The surface we are looking at is a run of exposed loops beside a helix that mixes acidic and hydrophobic side chains. It belongs to a Schlafen AlbA-2 domain-containing protein from Candidatus Desantisbacteria, and our binder is an antibody Fv. Every structure and binding outcome here is computed, not measured.

The target sequence, possibly one domain of the protein: MFLLANQEDLEKLLTELKVLSKETEWVEFKVDHYDPQEIGEYISALSNSACLHHKEKGYLVFGIEDKTHNVMGTHIKPKQKKVRGEELEHWLARQLNPRIDFVIHEFPYSGQKKRQSISKTKGLMIAIIRN

The starting antibody: VH: EVQLLQSGAELVRPGALVKLSCKASGFTLTEYFIHWVKQRPEQGLEWFGWISAHYGTQIYDPKFQGKASITADTSSNTAYLQLSSLTSEDTAVYYCAGIHVSNRGKQYWGQGTSVTVSS VL: DVLMTQTPLSLPVSLGDQASISCRSSQSLVNLLGKNPLEWYLQKPGQSPKLLIYKGSNRASGVPDRFSGSGSGTDFTLKISRVEAEDLGVYYCFQDYKTPYTFGGGTKLEIK

Predicted structure:
Amino acid sequence: MFLLANQEDLEKLLTELKVLSKETEWVEFKVDHYDPQEIGEYISALSNSACLHHKEKGYLVFGIEDKTHNVMGTHIKPKQKKVRGEELEHWLARQLNPRIDFVIHEFPYSGQKKRQSISKTKGLMIAIIRN
Amino acid sequence: EVQLLQSGAELVRPGALVKLSCKASGFTLTEYFIHWVKQRPEQGLEWFGWISAHYGTQIYDPKFQGKASITADTSSNTAYLQLSSLTSEDTAVYYCAGIHVSNRGKQYWGQGTSVTVSS
Amino acid sequence: DVLMTQTPLSLPVSLGDQASISCRSSQSLVNLLGKNPLEWYLQKPGQSPKLLIYKGSNRASGVPDRFSGSGSGTDFTLKISRVEAEDLGVYYCFQDYKTPYTFGGGTKLEIK
């Protein structure tokens, strides 16, 4: 069951993921370009890595720079992006065979508190992947 | 026409500051990461940073931290590179390159801007 | 930093020959997917670089099929099956796996 539904819980999860070491093979941070097929491949690879390390969940995070964990924002819109006419999130679920249970959360990063006329709210994506 | 058009050549003195521009035509910068690449005379290519034009967030090569400042203005569809405290080591051609956020194979390169630092 | 070492520095060829350019990284470029975020660029005299190959082996749009990229881990090769005059210039490999991203030192392809 995926109990993390609101932004506050997701940002708490993000903080917990950031303190895991660079040795963590069931967590992947990405900030650069994305490819719909590669997202599916990451979900599968992280599911396998979580299993190998006896973890119940894998995590794929877009919008965070891996080296510094700085919040950069992501261009992924998983509920709006289409792959050959199919929404990305639905396309991913269909492509993963055997079945892999995952939930995608798209949320704004709340650490942007300043009244800045030029600031874009930085969007993040977390895929929570059940083993 | 689809292109990145860079500003003209600069001849400057040591210690000066220069701001170079990289204007997109035929596409919007907000769908691209803008990378900056330096090439010293008769030498190879050196990457030193990129920016998400949409978010205004950057990553720099640590060697260029404080030397280079990369910015973008989405309203003018233009990316900028500011170089400060210029020395002869900064004499180079500077390229901007737009790489699509969801297709790495989709790239546009500017023609380069020559910066010459002479005393 | 990931150091990218290209060999040879200069590659004289006759038109129609096969050419092979090597690139070696100081660290493995294999990501979680088993893929290599490695690119090849051609810079002709007086021009900006042009993308030839990305993700190790994918040809960019408009690149002839005589160009092929291969390799994995730390060792990568660009092959040109039959060199044409338009292929002359300096070839660079580039890793976009770990910041700072880095180019190889270049390989000049020139006529014998």
């Amino acid at each position: 069951m995926f109990l993390l539904a609101n932004q506050e819980d997701l940002e708490k999860l993000l903080t917990e993921l950031k303190v895991l070491s660079k040795e963590t093979e069931w967590v992947e941070f990405k900030v650069d370009h994305y490819d719909p097929q590669e997202i599916g491949e990451y979900i599968s690879a992280l599911s396998n890595s979580a299993c190998l390390h006896h973890k119940e969940k894998g995590y794929l995070v877009f919008g965070i720079e891996d080296k510094t964990h700085n919040v950069m924002g992501t261009h992924i819109k998983p509920k709006q992006k289409k792959v050959r006419g199919e929404e990305l999130e639905h396309w991913l679920a269909r492509q993963l065979n055997p079945r892999i249970d995952f939930v995608i959360h798209e949320f704004p990063y709340s650490g942007q508190k300043k009244r800045q006329s030029i600031s874009k709210t930085k969007g993040l994506m977390i895929a929570i992947i059940r083993n | 026409e689809v292109q990145l058009l860079q500003s003209g050549a600069e001849l400057v003195r040591p210690g000066a500051l220069v701001k170079l521009s990289c204007k997109a035509s035929g596409f919007t910068l907000t769908e691209y990461f803008i990378h900056w690449v330096k090439q010293r005379p008769e030498q190879g290519l050196e990457w030193f940073g990129w920016i998400s034009a949409h978010y205004g967030t950057q990553i720099y090569d640590p060697k260029f931290q404080g030397k280079a400042s990369i910015t973008a203005d989405t309203s003018s569809n233009t990316a900028y590179l500011q170089l400060s405290s210029l020395t002869s080591e900064d004499t180079a051609v500077y390229y901007c390159a737009g790489i699509h956020v969801s297709n790495r194979g989709k790239q546009y390169w500017g023609q380069g801007t020559s910066v010459t630092v002479s005393s | 930093d990931v150091l990218m070492t290209q060999t040879p520095l200069s590659l004289p060829v006759s038109l129609g020959d096969q050419a092979s350019i090597s690139c070696r990284s100081s660290q493995s470029l294999v990501n979680l997917l088993g893929k290599n975020p490695l690119e090849w660029y051609l810079q002709k005299p007086g021009q900006s670089p042009k993308l030839l190959i990305y993700k190790g082996s994918n040809r960019a749009s408009g690149v002839p099929d005589r160009f092929s990229g291969s390799g994995s881990g730390t060792d990568f090769t660009l092959k040109i099956s039959r060199v044409e005059a338009e292929d002359l210039g300096v070839y660079y490999c580039f890793q976009d796996y770990k910041t700072p991203y880095t180019f190889g030192g270049g390989t000049k392809l020139e006529i014998k």

Numbering runs sequentially along each chain, with no antibody scheme. Antibody residues are marked heavy-chain or light-chain, and unmarked residues are the target's. At the start, the heavy chain covers loops around H33, H75 and K122, while light-chain CDR-L1 lies against the helix at E38 to L46. Each round mutates the best design so far, the template, and is compared with it.

## Round 1

We begin in CDR-L1 with light-chain L33E and K35N. The leucine packs against E38, E41 and Y42, and the lysine forms a salt bridge with E41. The pair is expected to weaken binding greatly.

No reliable pose emerges. Adding an acid and removing a positive charge probably both suit this acidic helix poorly.

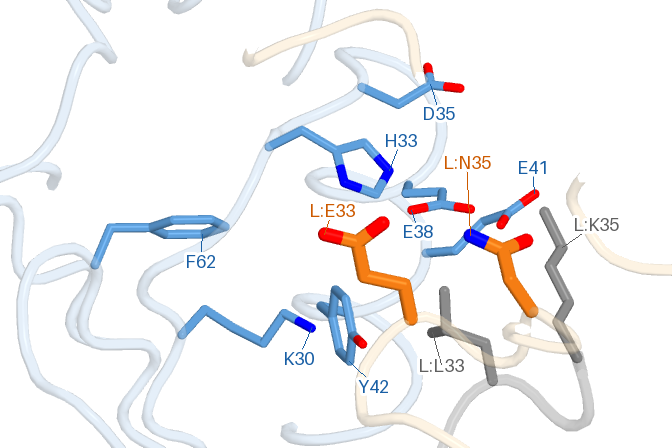
Light-chain L33E and K35N, laid onto the template's pose near target E38, E41 and Y42, with old side chains gray, new ones orange and target residues blue. Throughout, dashed lines are the polar contacts of just the one model drawn; a bond that most other predictions lack is treated as absent in the text.

## Round 2

Next come heavy-chain Q58I, where the glutamine only grazes M72, and light-chain L33I, at the leucine against E38, E41 and Y42. The predicted affinity class is improved, and this becomes the template.

Each isoleucine keeps its predecessor's contacts, so the contacts do not explain the gain.

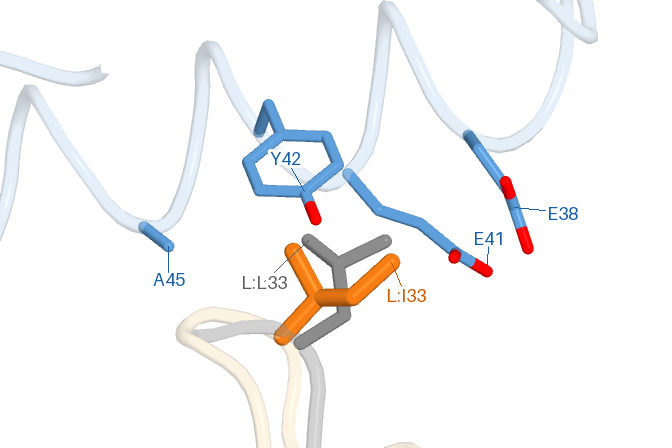
Light-chain L33I beside target E38, E41, Y42 and A45.

## Round 3

Heavy-chain S52H replaces a CDR-H2 serine that hydrogen-bonds to H75. Light-chain T99I replaces a CDR-L3 threonine that makes a backbone hydrogen bond with K67. We log a much worse predicted affinity.

The complex cannot be placed with confidence. Two polar residues change together, and we cannot tell which matters.

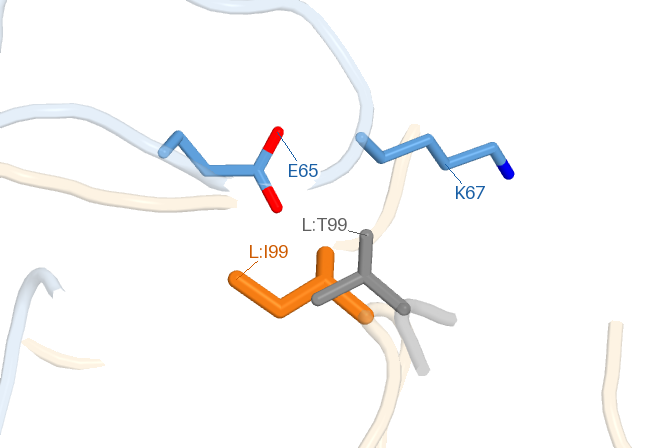
Light-chain T99I near target E65 and K67.

## Round 4

Now heavy-chain S52H, at the serine bonded to H75, joins heavy-chain H54L, whose histidine rests on H75 and K120. Our model suggests that they severely hinder recognition.

Again the pose is uncertain. Changing two neighbors of H75 at once may disturb the fit of CDR-H2.

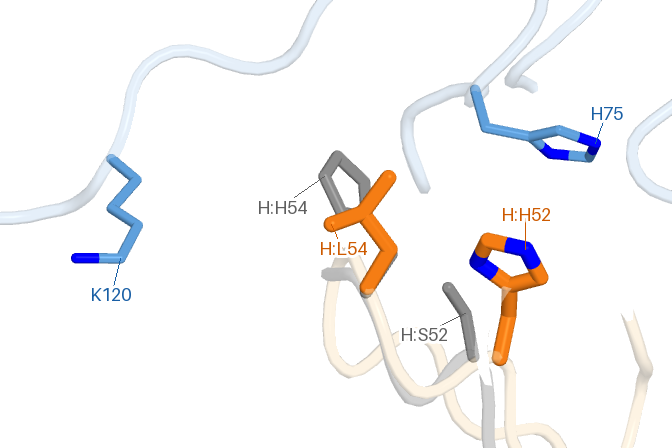
Heavy-chain H54L and S52H near target H75 and K120.

## Round 5

Here heavy-chain S52H is paired with heavy-chain V101P in CDR-H3. Both old residues touch H75, and the valine also makes a backbone-to-backbone hydrogen bond with Y34. These mutations are expected to weaken binding.

The histidine packs on H75 without the serine's hydrogen bond. The proline touches D32 and H75 but lacks the Y34 bond, and heavy-chain H54 leaves K120. Those losses plausibly account for the drop.

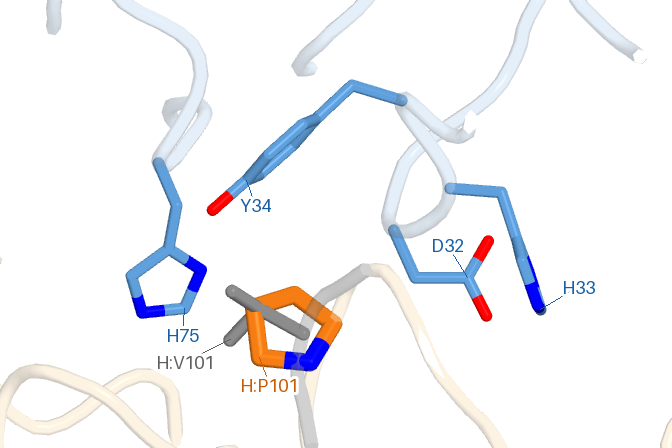
Heavy-chain V101P among target D32, H33, Y34 and H75.

## Round 6

Take heavy-chain Y55S and T57I. The tyrosine lies across G73, T74 and K122, hydrogen-bonding to the T74 backbone. The threonine touches M72 and K122 and bonds to the M72 backbone. Predicted affinity is badly compromised.

There is no dependable pose. Serine cannot cover what the ring covers, and isoleucine has no hydroxyl, so either could be responsible.

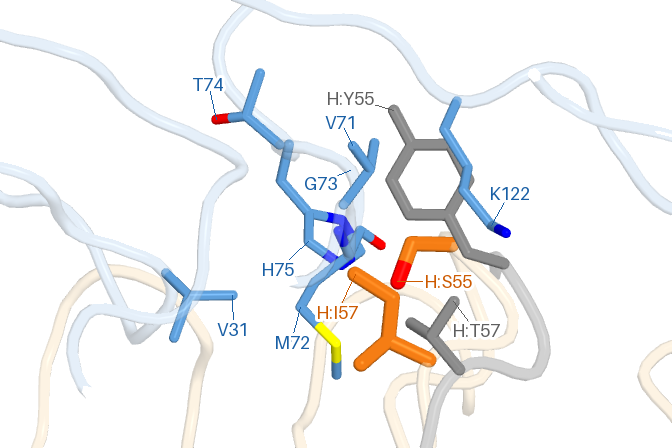
Heavy-chain Y55S and T57I, laid onto the template's pose near target M72, G73, T74 and K122.

## Round 7

Heavy-chain H54K changes the histidine on H75 and K120, and heavy-chain V101A trims the valine that meets Y34 and H75. We record a large fall in predicted affinity.

The alanine keeps both contacts. The lysine still touches H75, but loses K120 and comes close to K77, making repulsion between positive charges a likely contributor.

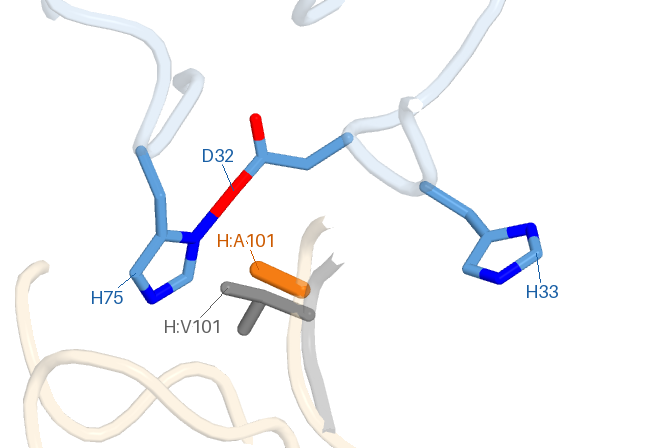
Heavy-chain V101A near target D32, H33 and H75.

## Round 8

We turn to heavy-chain T57V, at the threonine bonded to the M72 backbone, and light-chain K35S, at a lysine that bridges E38 and E41 in this template. Our model suggests that recognition is strongly hindered.

No convincing pose remains. Valine has threonine's shape without its hydroxyl, and serine has no charge, so each probably gives up a polar anchor.

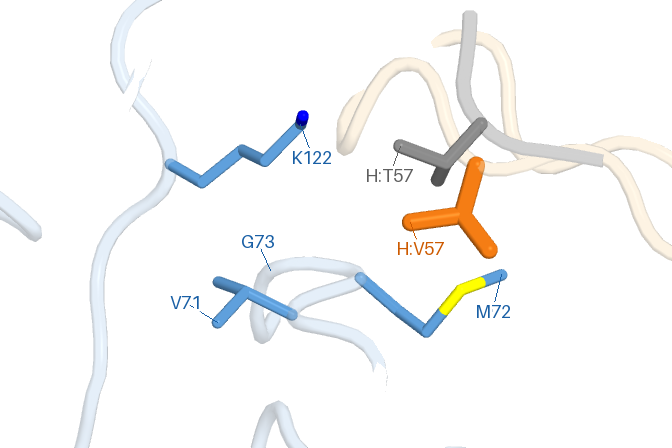
Heavy-chain T57V, laid onto the template's pose near target M72, G73 and K122.

## Round 9

Heavy-chain F33I replaces a CDR-H1 ring lying on D32, H33 and H75. Heavy-chain Y55T replaces the ring on G73, T74 and K122. Together they are expected to weaken binding sharply.

The pose is unresolved. Short, branched side chains probably cannot stand in for both flat aromatic faces.

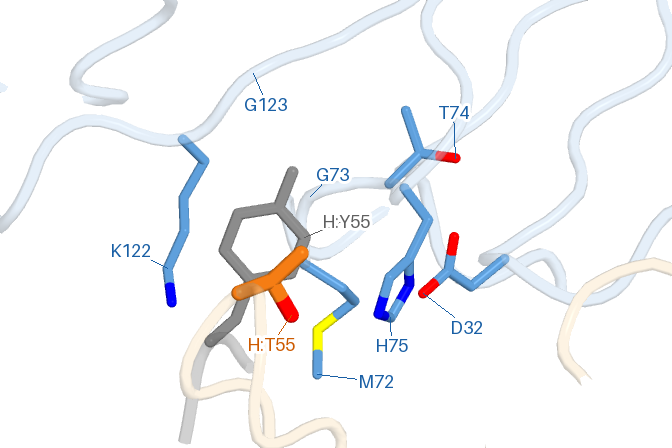
Heavy-chain Y55T near target G73, T74, K122 and G123.

## Round 10

Consider heavy-chain R104L, at an arginine touching H33, and light-chain I33V, at the isoleucine on E38, E41 and Y42. The predicted affinity class is compromised.

The leucine still reaches H33, while the shorter valine holds E41 and Y42 but misses E38. Reduced packing may matter, as may losing a positive charge.

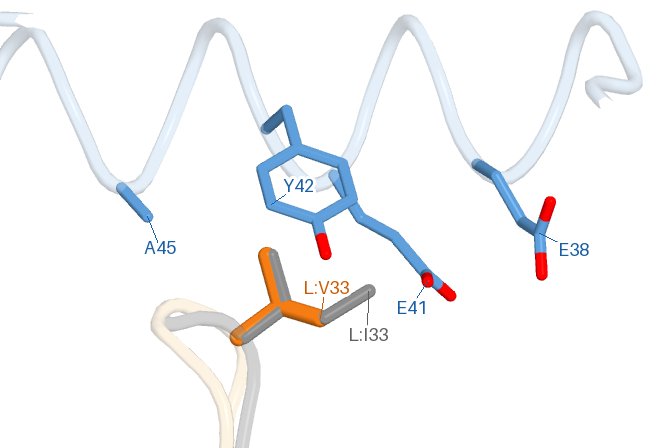
Light-chain I33V beside target E38, E41, Y42 and A45.

## Round 11

Heavy-chain F33H alters the ring on D32, H33 and H75, and heavy-chain T57K alters the threonine on M72 and K122. We log predicted affinity as far worse.

No trustworthy pose is found. The lysine lacks a hydroxyl and could repel K122, though the more polar ring may also contribute.

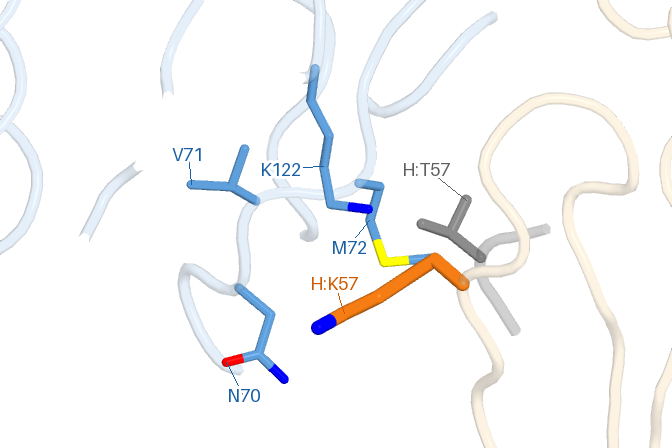
Heavy-chain T57K near target V71, M72 and K122.

## Round 12

Heavy-chain T57S shortens the threonine bonded to the M72 backbone. Light-chain L32R replaces a leucine packed against E28, Y42, A45 and L46. Our model suggests that the pair enhances recognition, and it becomes the template.

The serine loses K122 but keeps the M72 bond, consistent with a need for the hydroxyl. The arginine retains the leucine's packing, adds a salt bridge to E28, and hydrogen-bonds to the backbones of E25 and V27. Its long stem and charged tip seem well matched to this site, although the two mutations are not tested separately.

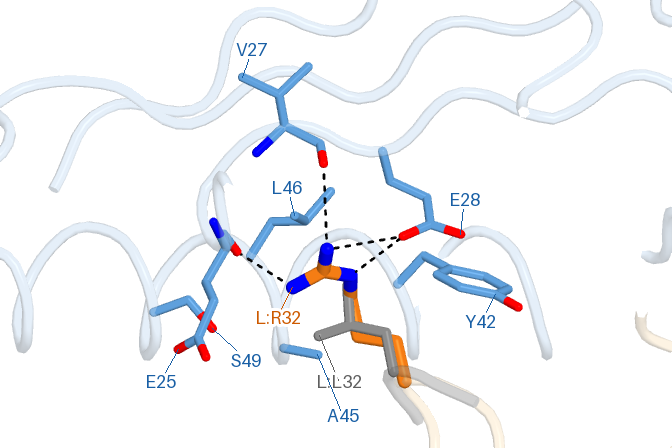
Light-chain L32R among target E25, V27, E28, Y42, A45 and L46.

## Round 13

Heavy-chain S52H and V101P return on this template, where the serine bonds to H75 and the valine meets H75 and the Y34 backbone. They are expected to improve binding, and we carry both forward.

The histidine now packs on T74. The proline packs on D32 and Y34 and preserves the backbone bond. Heavy-chain F33 leaves H75, but new hydrogen bonds join heavy-chain W50 to D32, heavy-chain S102 to the Y34 backbone, and light-chain D96 to H33.

This same pair is predicted to hurt in round 5. The mutations from round 12 apparently let it settle differently, so its value depends on the background.

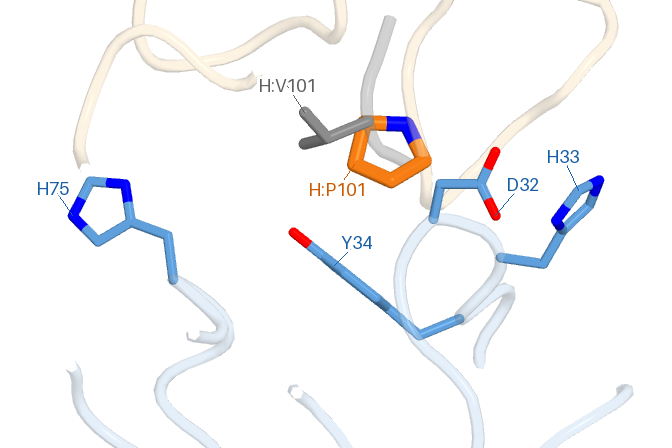
Heavy-chain V101P among target D32, H33, Y34 and H75.

## Round 14

Heavy-chain P101Y replaces the proline on D32 and Y34, while light-chain Y101V replaces a tyrosine hydrogen-bonded to D32. Predicted affinity is compromised.

The new tyrosine adds H75 and a backbone bond with H33, but the valine makes no lasting contact. Heavy-chain W50 loses D32, and heavy-chain Y55 loses K120. Heavy-chain H52 gains a bond to D32, seemingly too little to compensate.

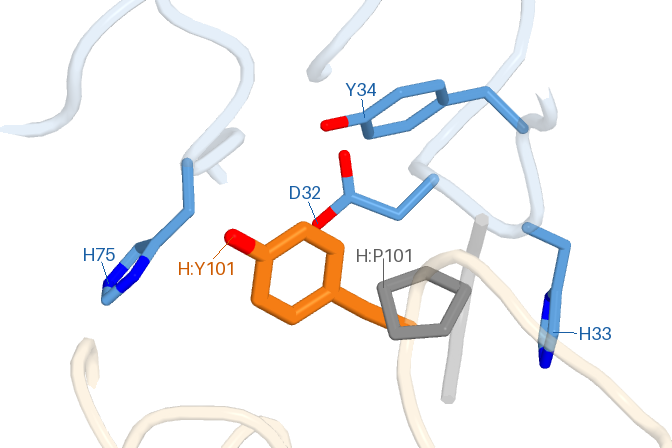
Heavy-chain P101Y near target D32, H33, Y34 and H75.

## Round 15

Heavy-chain P101Y, at that same proline, now comes with light-chain D96N, whose aspartate packs on and hydrogen-bonds to H33. We record a lower predicted affinity.

The tyrosine bonds to the H33 and Y34 backbones, but the asparagine has no stable contact. Heavy-chain W50 and Y55 again lose D32 and K120. Loosening the network around D32 and H33 is a plausible cause.

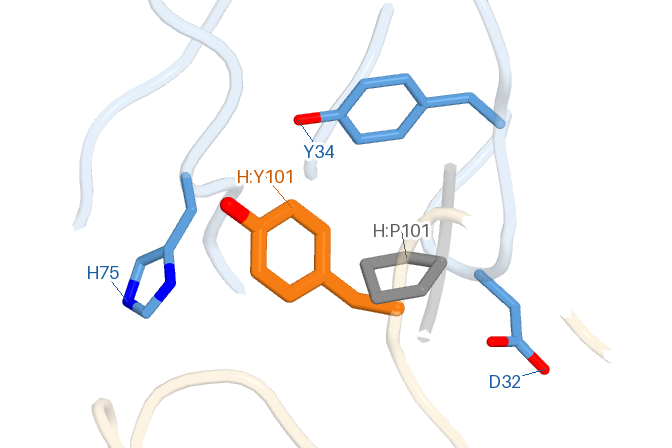
Heavy-chain P101Y near target D32, Y34 and H75.

## Round 16

Next are heavy-chain F33L, at the ring now resting on D32, and heavy-chain P101I, at the proline on D32 and Y34. Our model suggests that they hinder recognition.

The leucine shifts to H33, and the isoleucine keeps the proline's contacts. Heavy-chain H52 gains D32, while heavy-chain W50 and Y55 suffer the same losses as before. Proline's rigidity may help on this template, but it is never replaced alone.

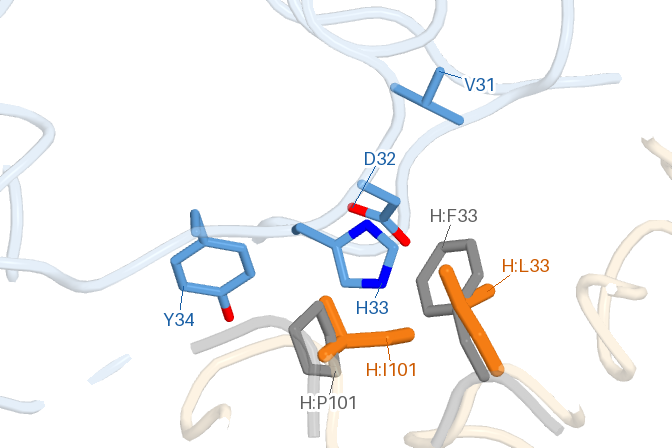
Heavy-chain P101I and F33L near target V31, D32, H33 and Y34.

## Round 17

Heavy-chain H54K replaces a histidine that packs on H75 and K120 and now hydrogen-bonds to K120. Heavy-chain I58V shortens a residue that only brushes M72. The pair is expected to weaken binding substantially.

The valine remains peripheral. The lysine makes a backbone bond with K120 but loses the packing and approaches K77, as in round 7, again suggesting repulsion. Heavy-chain W50 and Y55 lose D32 and K120 here too, so those losses do not require replacing the proline.

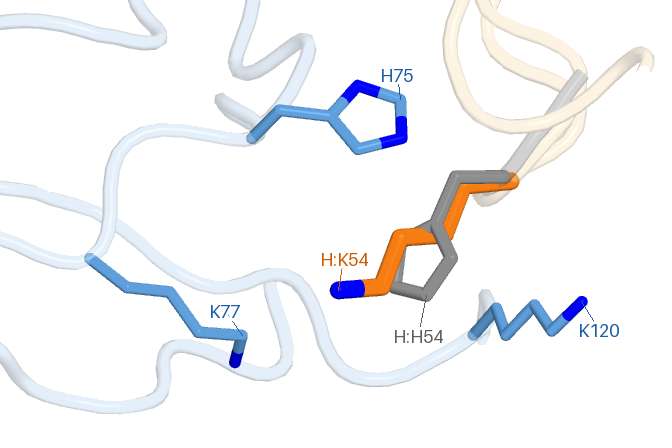
Heavy-chain H54K near target H75, K77 and K120.

## What the target asks for

The best design comes from round 13, with heavy-chain S52H, T57S, Q58I and V101P and light-chain L32R and L33I. Its interface is modelled with confidence, and it is predicted to bind far better than the starting antibody.

Its sequence: VH: EVQLLQSGAELVRPGALVKLSCKASGFTLTEYFIHWVKQRPEQGLEWFGWIHAHYGSIIYDPKFQGKASITADTSSNTAYLQLSSLTSEDTAVYYCAGIHPSNRGKQYWGQGTSVTVSS VL: DVLMTQTPLSLPVSLGDQASISCRSSQSLVNRIGKNPLEWYLQKPGQSPKLLIYKGSNRASGVPDRFSGSGSGTDFTLKISRVEAEDLGVYYCFQDYKTPYTFGGGTKLEIK

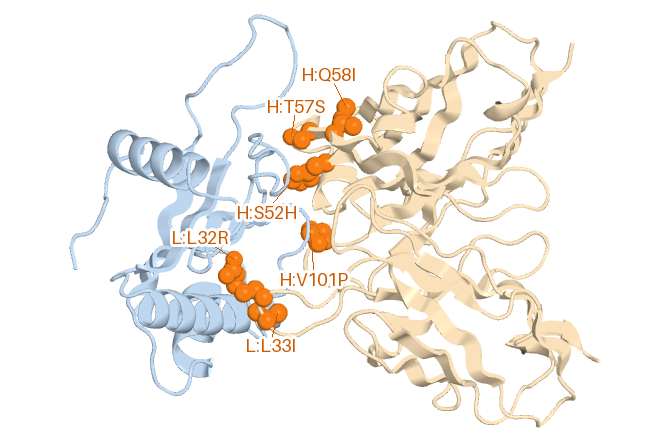
The whole final complex, with the target pale blue, the antibody pale orange and side chains that differ from the start as orange spheres.

Mutations always come in pairs here, so advice on single positions is inference. Along the acidic helix, the predictions favor positive charge with hydrophobic packing: light-chain R32 reaching E28, light-chain K35 and K55 meeting E41, E38 and D35, and light-chain I33 against Y42.

Along M72 to H75, they favor an aromatic ring at heavy-chain 55, a small hydroxyl side chain at heavy-chain 57 and histidine at heavy-chain 54. Around D32 to Y34, they favor the rings of heavy-chain F33 and W50, hydrogen bonds from light-chain D96 and Y101, and a backbone bond from heavy-chain 101 to Y34. Heavy-chain H52 and P101 are favored together, but only on the background carrying heavy-chain S57 and light-chain R32.

The predictions argue against placing an acid beside E38 and E41, putting lysine near K77, shrinking the aromatic rings, or removing the hydroxyl that meets the M72 backbone.